# Tuning a minibinder against type-4 uracil-DNA glycosylase

The target, a bacterial type-4 uracil-DNA glycosylase: MIKMALLPLKELYLACLHCTKCDLHKTKTNMVFGEGNLRAKVMFVGEGPGRDEDLQGRPFVGRAGQLLNKMLEDVGLKREEVYIANVVKCRPPNNRVPLQSEIDACLPYLRNQVAIIAPKSLFALELLQLKP

The starting binder, 83 residues long: RIIFYPRDEELRRLFRAFAIYFNLMQALERRELNDDRDGHSGDDEDELRRVRERYKKAERENPDSPAEVARAFLRRIKELAAQ

Modelled complex:
Amino acid sequence: MIKMALLPLKELYLACLHCTKCDLHKTKTNMVFGEGNLRAKVMFVGEGPGRDEDLQGRPFVGRAGQLLNKMLEDVGLKREEVYIANVVKCRPPNNRVPLQSEIDACLPYLRNQVAIIAPKSLFALELLQLKP
Amino acid sequence: RIIFYPRDEELRRLFRAFAIYFNLMQALERRELNDDRDGHSGDDEDELRRVRERYKKAERENPDSPAEVARAFLRRIKELAAQ
Repeated sequence: MIKMALLPLKELYLACLHCTKCDLHKTKTNMVFGEGNLRAKVMFVGEGPGRDEDLQGRPFVGRAGQLLNKMLEDVGLKREEVYIANVVKCRPPNNRVPLQSEIDACLPYLRNQVAIIAPKSLFALELLQLKP
Repeated sequence: RIIFYPRDEELRRLFRAFAIYFNLMQALERRELNDDRDGHSGDDEDELRRVRERYKKAERENPDSPAEVARAFLRRIKELAAQ
């Protein structure tokens, strides 16, 4: 019972860690899977890792992420109470915007994260606003 | 496919303004951190120009400052997270 509840997320993490479905894995330092409350009611989703995220293996730790964290604190909401992830899990070279092919290859991992965490609300901070 | 979820029109308005503000800060970080030593500044400059134009448009169309809208958005998020 407990083993089955944790298994999909662990399997997803391992699949993502070893993924070669696009070329971004060739230039990354660390895969950035996501972090936070695995039972979060709110998820924030960014585009992809920047330099600091790539170096630390954590989402939203660069300047924009620090701004988000400070704004969350201003309203009394801890970063650990939400779940934070990106569409692509590997840093694009030179911090360029991810290509659509890279997004398409990586998006299934995010979809599975959403299915496992089952948040009430998800806020996509850029590329996820694309029309159907 | 990931779908933006709030059906509350006010919450959607707040989120859109917040997202534009956040994307501007993200684009600025990319340009500064990239400090383009390998000649990719053209793509970063185009992205920054596009995001700045969206930001200026949002600023003209909204009665409140982007920072105030972002705070209001996050207060609503705190309420949602507490449910």

The site is largely hydrophobic. The binder's first and third helices lie against the target's helical residues L67, M71 and V75, its strand residues V42, F44 and F123, and a loop beginning at L125. Charged target residues such as R63 sit nearby.

All structures and effects here come from computational prediction, and real binding may differ. Each mutant is built on and compared with the current lead, initially the starting binder.

## 1. A19M

If the binder carries A19M, is binding predicted to get stronger?

Result: Yes, and this mutant becomes the lead. In helix 1, alanine only grazes target L125, whereas the longer methionine settles against it, probably filling spare hydrophobic space. Binder Y21 also gains contact with target M71.

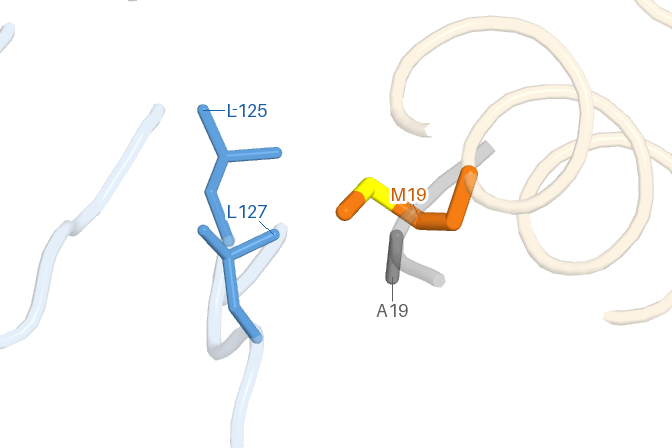
A19M beside target L125 and L127, with the old side chain gray, the new one orange and target residues blue. Here and below, any dashes link polar atoms that lie close in one sampled model; some don't hold up in repeat predictions, and the text doesn't count them.

## 2. L74A/I77M

What should we expect L74A/I77M to do to binding?

Result: Probably weaken it greatly, so the lead stays. In helix 3, L74 rests on target M71 and V75, and I77 on target V42, F44, L77 and F123. The mutant cannot be placed reliably. Shrinking one side chain and reshaping the other may spoil a close hydrophobic fit.

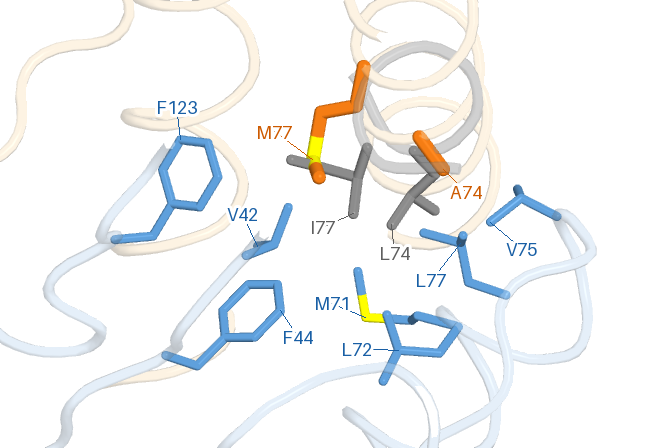
L74A/I77M with target residues including V42, F44, M71, V75 and F123.

## 3. L33R

What is the expected outcome of L33R?

Result: Probably unchanged binding, and the lead stays. L33 in helix 1 has no consistent target partner. Arginine reaches target R63, but repulsion between their positive charges may offset the added contact. Binder F22 also leaves target A64.

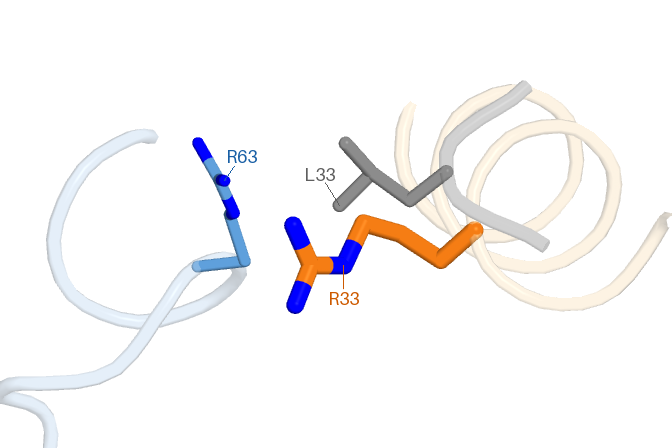
L33R near target R63, with the old binder overlaid on the new pose.

## 4. R30Y/P63G

True or false: R30Y/P63G strengthens predicted binding.

Result: True, by a large margin, making this the new lead. R30 in helix 1 has no stable contact in the previous lead, but tyrosine lies against target L130 and K131 and hydrogen-bonds to the K131 backbone. The binder shifts, and its M19, F22 and N23 gain contacts at target E126 and L127.

An aromatic ring with a hydroxyl plausibly suits this loop's mix of leucines and available backbone. Binder loop position 63 stays off the interface, though glycine could contribute to the shift.

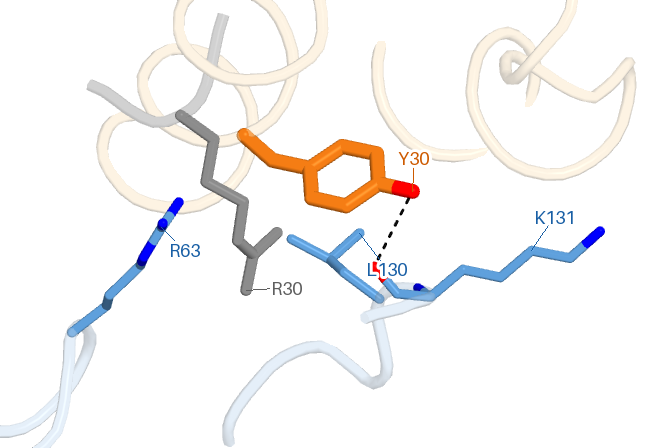
R30Y with target R63, L130 and K131.

## 5. Q26L/D38G/I77A

Would Q26L/D38G/I77A make modelled binding stronger?

Result: No, it weakens, and the lead stays. In helix 1, Q26L trades target L127 and L128, including a backbone hydrogen bond, for target R63, A64 and L67. Binder loop position 38 remains unengaged. I77A loses target F44 and F123 and only brushes V42 and L77. That may leave a hydrophobic gap, although no mutation is tested alone here.

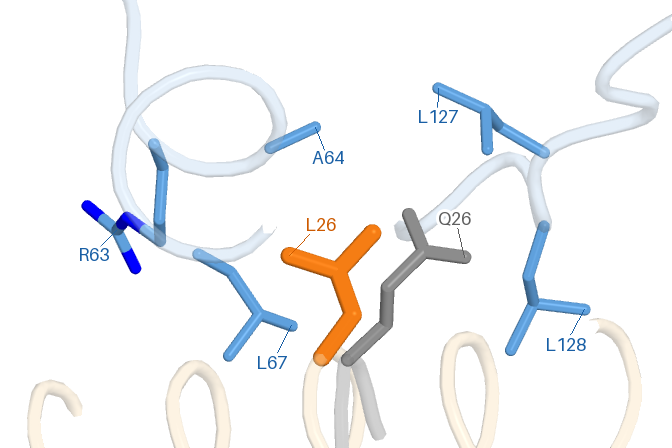
Q26L with target R63, A64, L67, L127 and L128.

## 6. M19K/A81M

What would you expect from M19K/A81M?

Result: Probably much weaker binding, so neither is kept. K19 gives up methionine's contacts with target L125 and E126, and binder F22 and N23 lose contacts on that loop too. In helix 3, M81 fits more closely against target V42, L77 and E81 than alanine does. The cost of a charge near the loop's leucines may outweigh that gain.

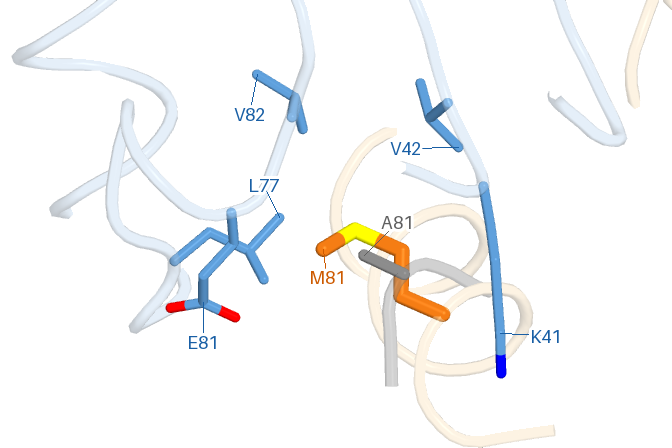
A81M among target K41, V42, L77, E81 and V82.

## 7. Y5V/L11F/F18M

What is the predicted outcome of Y5V/L11F/F18M?

Result: Sharply diminished binding is expected, and the lead stays. Binder loop position 5 is marginal before and after. In helix 1, F11 still meets target F123, and M18 still meets target M71. These similar contacts do not explain the drop.

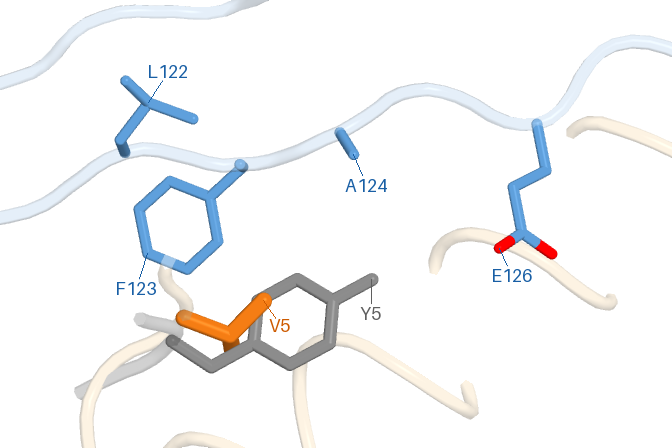
Y5V with target L122, F123, A124 and E126.

## 8. A27H

True or false: A27H improves computed binding.

Result: False; it gets much weaker, so alanine stays. A27 in helix 1 skims target L128 and L130, while histidine finds no lasting contact. Binder F15, M19 and F22 lose target L125, E126 and L127 respectively, suggesting that the bulky ring disturbs how the loop sits.

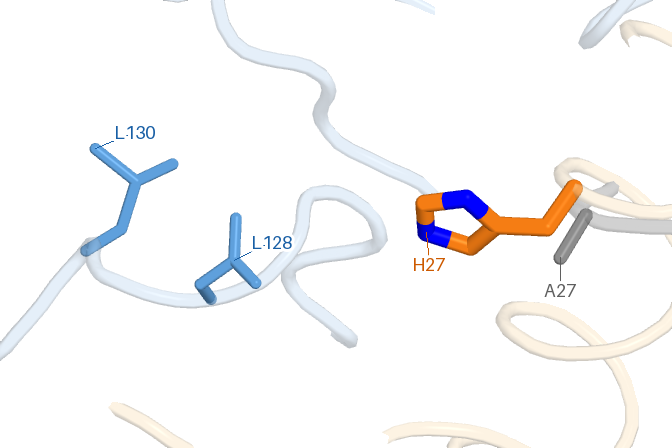
A27H beside target L128 and L130.

## 9. Y30L/E47L

With Y30L/E47L, is binding predicted to tighten?

Result: No, it is predicted to weaken, and the lead stays. L30 loses tyrosine's contacts with target L130 and K131, and binder N23 and Q26 lose hydrogen bonds to the same loop. Position 47 in helix 2 touches target L128 either way. The missing ring and hydroxyl offer a plausible explanation, but E47L may contribute.

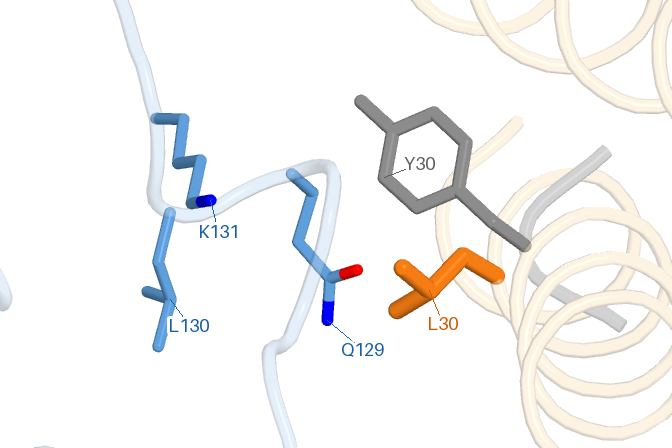
Y30L with target Q129, L130 and K131.

## 10. Q26L/V51Q/A82R

What should we expect Q26L/V51Q/A82R to do to binding?

Result: Probably strengthen it, and all three enter the lead. L26 bridges the nonpolar target residues A64, L67 and L127. Glutamine's hydrogen bond to the target L128 backbone disappears, but binder N23 picks one up. Position 51 in helix 2 stays against target L128.

At the end of helix 3, R82 replaces an unengaged alanine, forming a salt bridge with target E81 and a hydrogen bond to the target G76 backbone. Together, these gains seem to outweigh binder Y30 losing target K131 and binder I77 losing target L77.

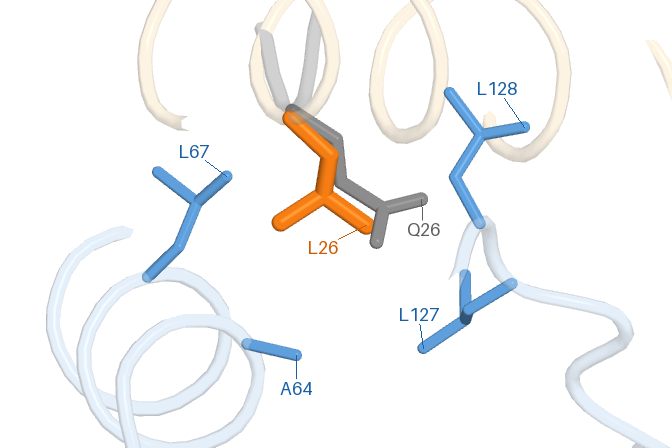
Q26L among target A64, L67, L127 and L128.

## 11. R1Q/F4L

What is the expected effect of R1Q/F4L?

Result: Probably unchanged binding, so the lead stays. In the binder's opening loop, Q1 loses faint contacts with target L107 and R111. L4 exchanges packing against target S121 and L122 for a hydrogen bond between its backbone and that of L122. Neither original side chain appears essential.

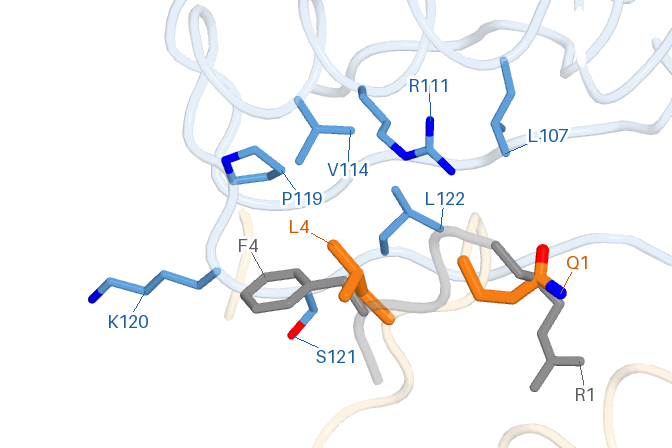
R1Q/F4L with target residues including L107, R111, S121 and L122.

## 12. N23V/E29D/Q83Y

True or false: N23V/E29D/Q83Y strengthens modelled binding.

Result: False; it weakens, and the lead stays. In helix 1, V23 touches target L130, but its side chain cannot replace asparagine's hydrogen bonds to the target E126 and L128 backbone, a possible cause. D29 preserves the salt bridge to target R63, and the binder's terminal position 83 remains peripheral.

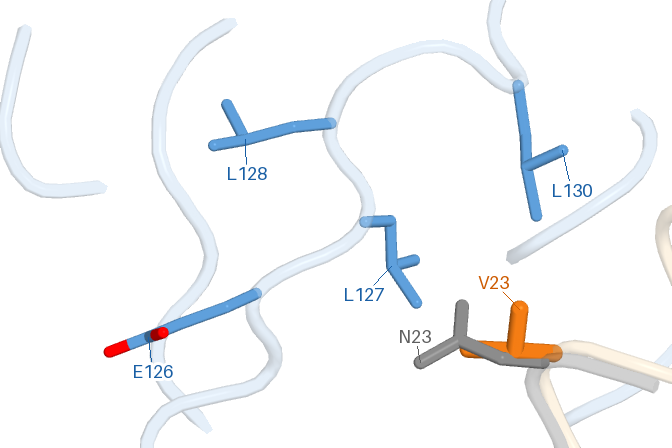
N23V with target E126, L127, L128 and L130.

## 13. N34R/G39R/K56R

If the binder carries N34R/G39R/K56R, does predicted binding improve?

Result: No, it stays about the same, and none is kept. R34 in helix 1 hydrogen-bonds to the target K131 backbone, while binder D43 loses its salt bridge to that lysine, perhaps an even trade. Positions 39, in a binder loop, and 56, in helix 2, remain unengaged.

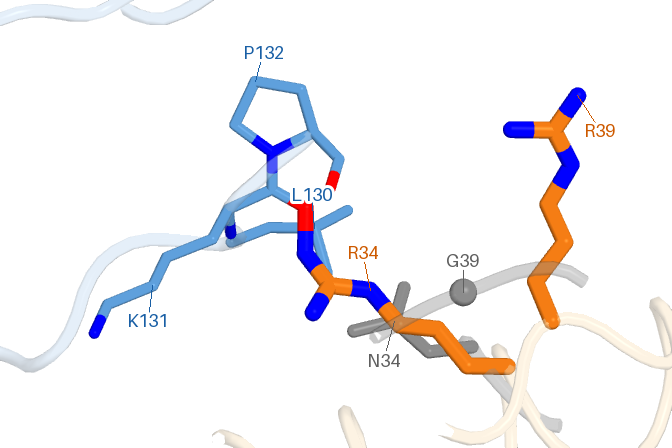
N34R/G39R with target L130, K131 and P132.

## 14. F15M/R37Y/E47L

What would you expect F15M/R37Y/E47L to do to binding?

Result: Probably weaken it, so the lead stays. In helix 1, M15 keeps target F123 but trades L125 for A124, and Y37 loses a glancing contact with target L130. Binder L47 still meets target L128, while binder N23 and L26 slip off target L127. A poorer fit along the loop may be responsible, though no single mutation can be blamed.

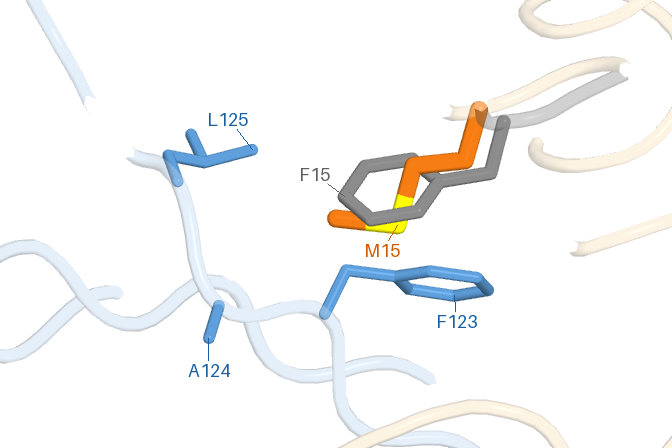
F15M beside target F123, A124 and L125.

## 15. L80P

What is the predicted outcome of L80P?

Result: Greatly diminished binding is expected, so leucine stays. L80 only brushes target K41, V42 and S121, and proline only K120, so lost packing here seems an unlikely cause. Proline lacks a backbone NH and may distort helix 3. Across the interface, helix 1 loses contacts with target L125 and L127.

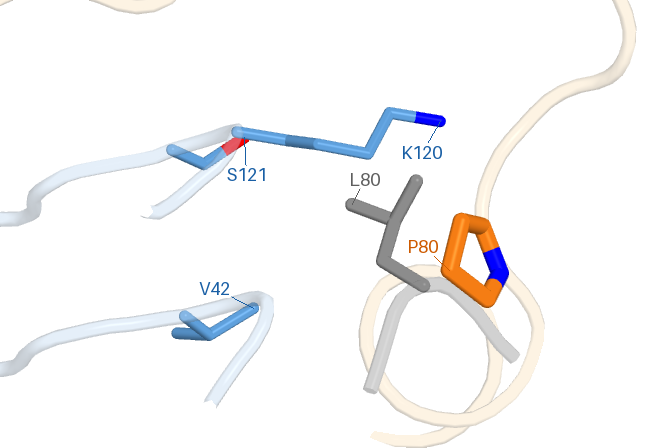
L80P with target V42, K120 and S121.

## 16. F4S

True or false: F4S strengthens predicted binding.

Result: False; it is essentially unchanged, and the lead stays. Serine gives up the ring's contacts with target S121 and L122 at no apparent cost. As with F4L, this suggests a tolerant position.

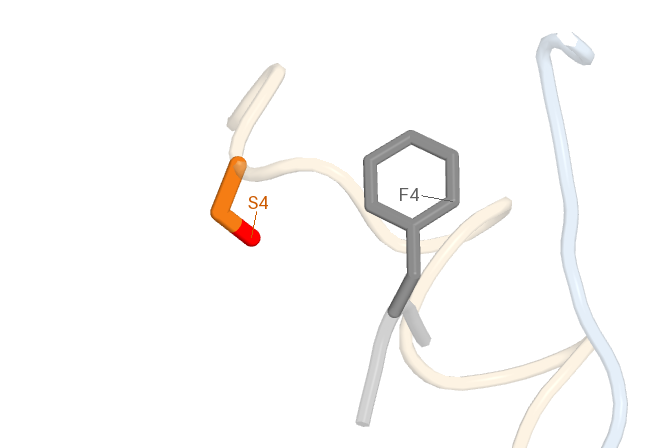
F4S, with the old binder overlaid on the new pose and no target residue near enough to draw.

## 17. F18Q/F22Y/M25V

Would F18Q/F22Y/M25V make computed binding stronger?

Result: No, far weaker, and the lead stays. All three sit in helix 1. Q18 still touches target M71, Y22 keeps its packing and adds a hydrogen bond to the target A64 backbone, and V25 moves against target L67. However, binder E29 loses its salt bridge to target R63. Burying polar groups on this oily surface may also cost more than a hydrogen bond repays.

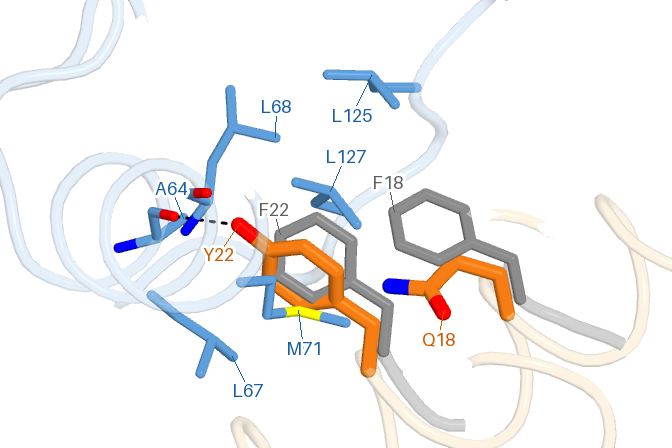
F18Q/F22Y with target residues including A64, L67, L68, M71 and L127.

## What this target wants

The best design is mutant 10, predicted to bind far better than the start. It carries A19M/Q26L/R30Y/V51Q/P63G/A82R.

Its sequence: RIIFYPRDEELRRLFRAFMIYFNLMLALEYRELNDDRDGHSGDDEDELRRQRERYKKAERENGDSPAEVARAFLRRIKELARQ

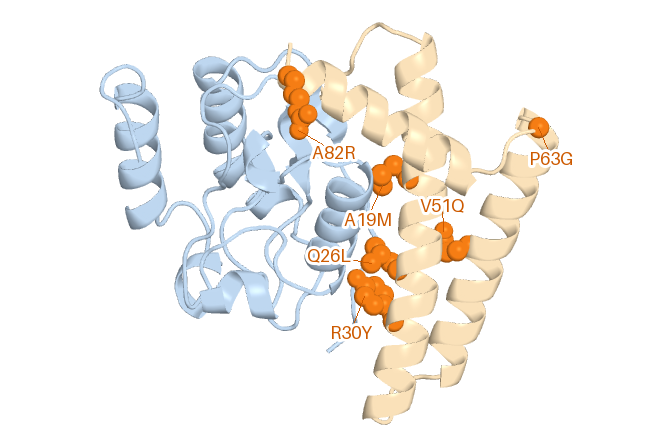
The final complex, with the target pale blue, the binder pale orange and side chains that differ from the start as orange spheres.

The predictions favor a hydrophobic face on helix 1, where F15, F18, M19, F22 and L26 cover target L67, M71, F123, L125 and L127. Helix 3 extends that face, with the branched L74 on target M71 and V75, and I77 on target V42, F44 and F123.

Along the target's E126 to L130 loop, they favor a hydrogen-bonding asparagine at binder position 23, a small alanine at 27 and tyrosine at 30. At the edges, binder E29, D43 and R82 pair with the opposite charges of target R63, K131 and E81. Of these preferences, only M19 and A27 rest on single mutations.

Binder position 4 tolerates change, and arginines at 33, 34, 39 and 56 bring no predicted gain. The predictions argue against polar groups in the hydrophobic face, shrinking L74 or I77, bulk at position 27 and proline in helix 3.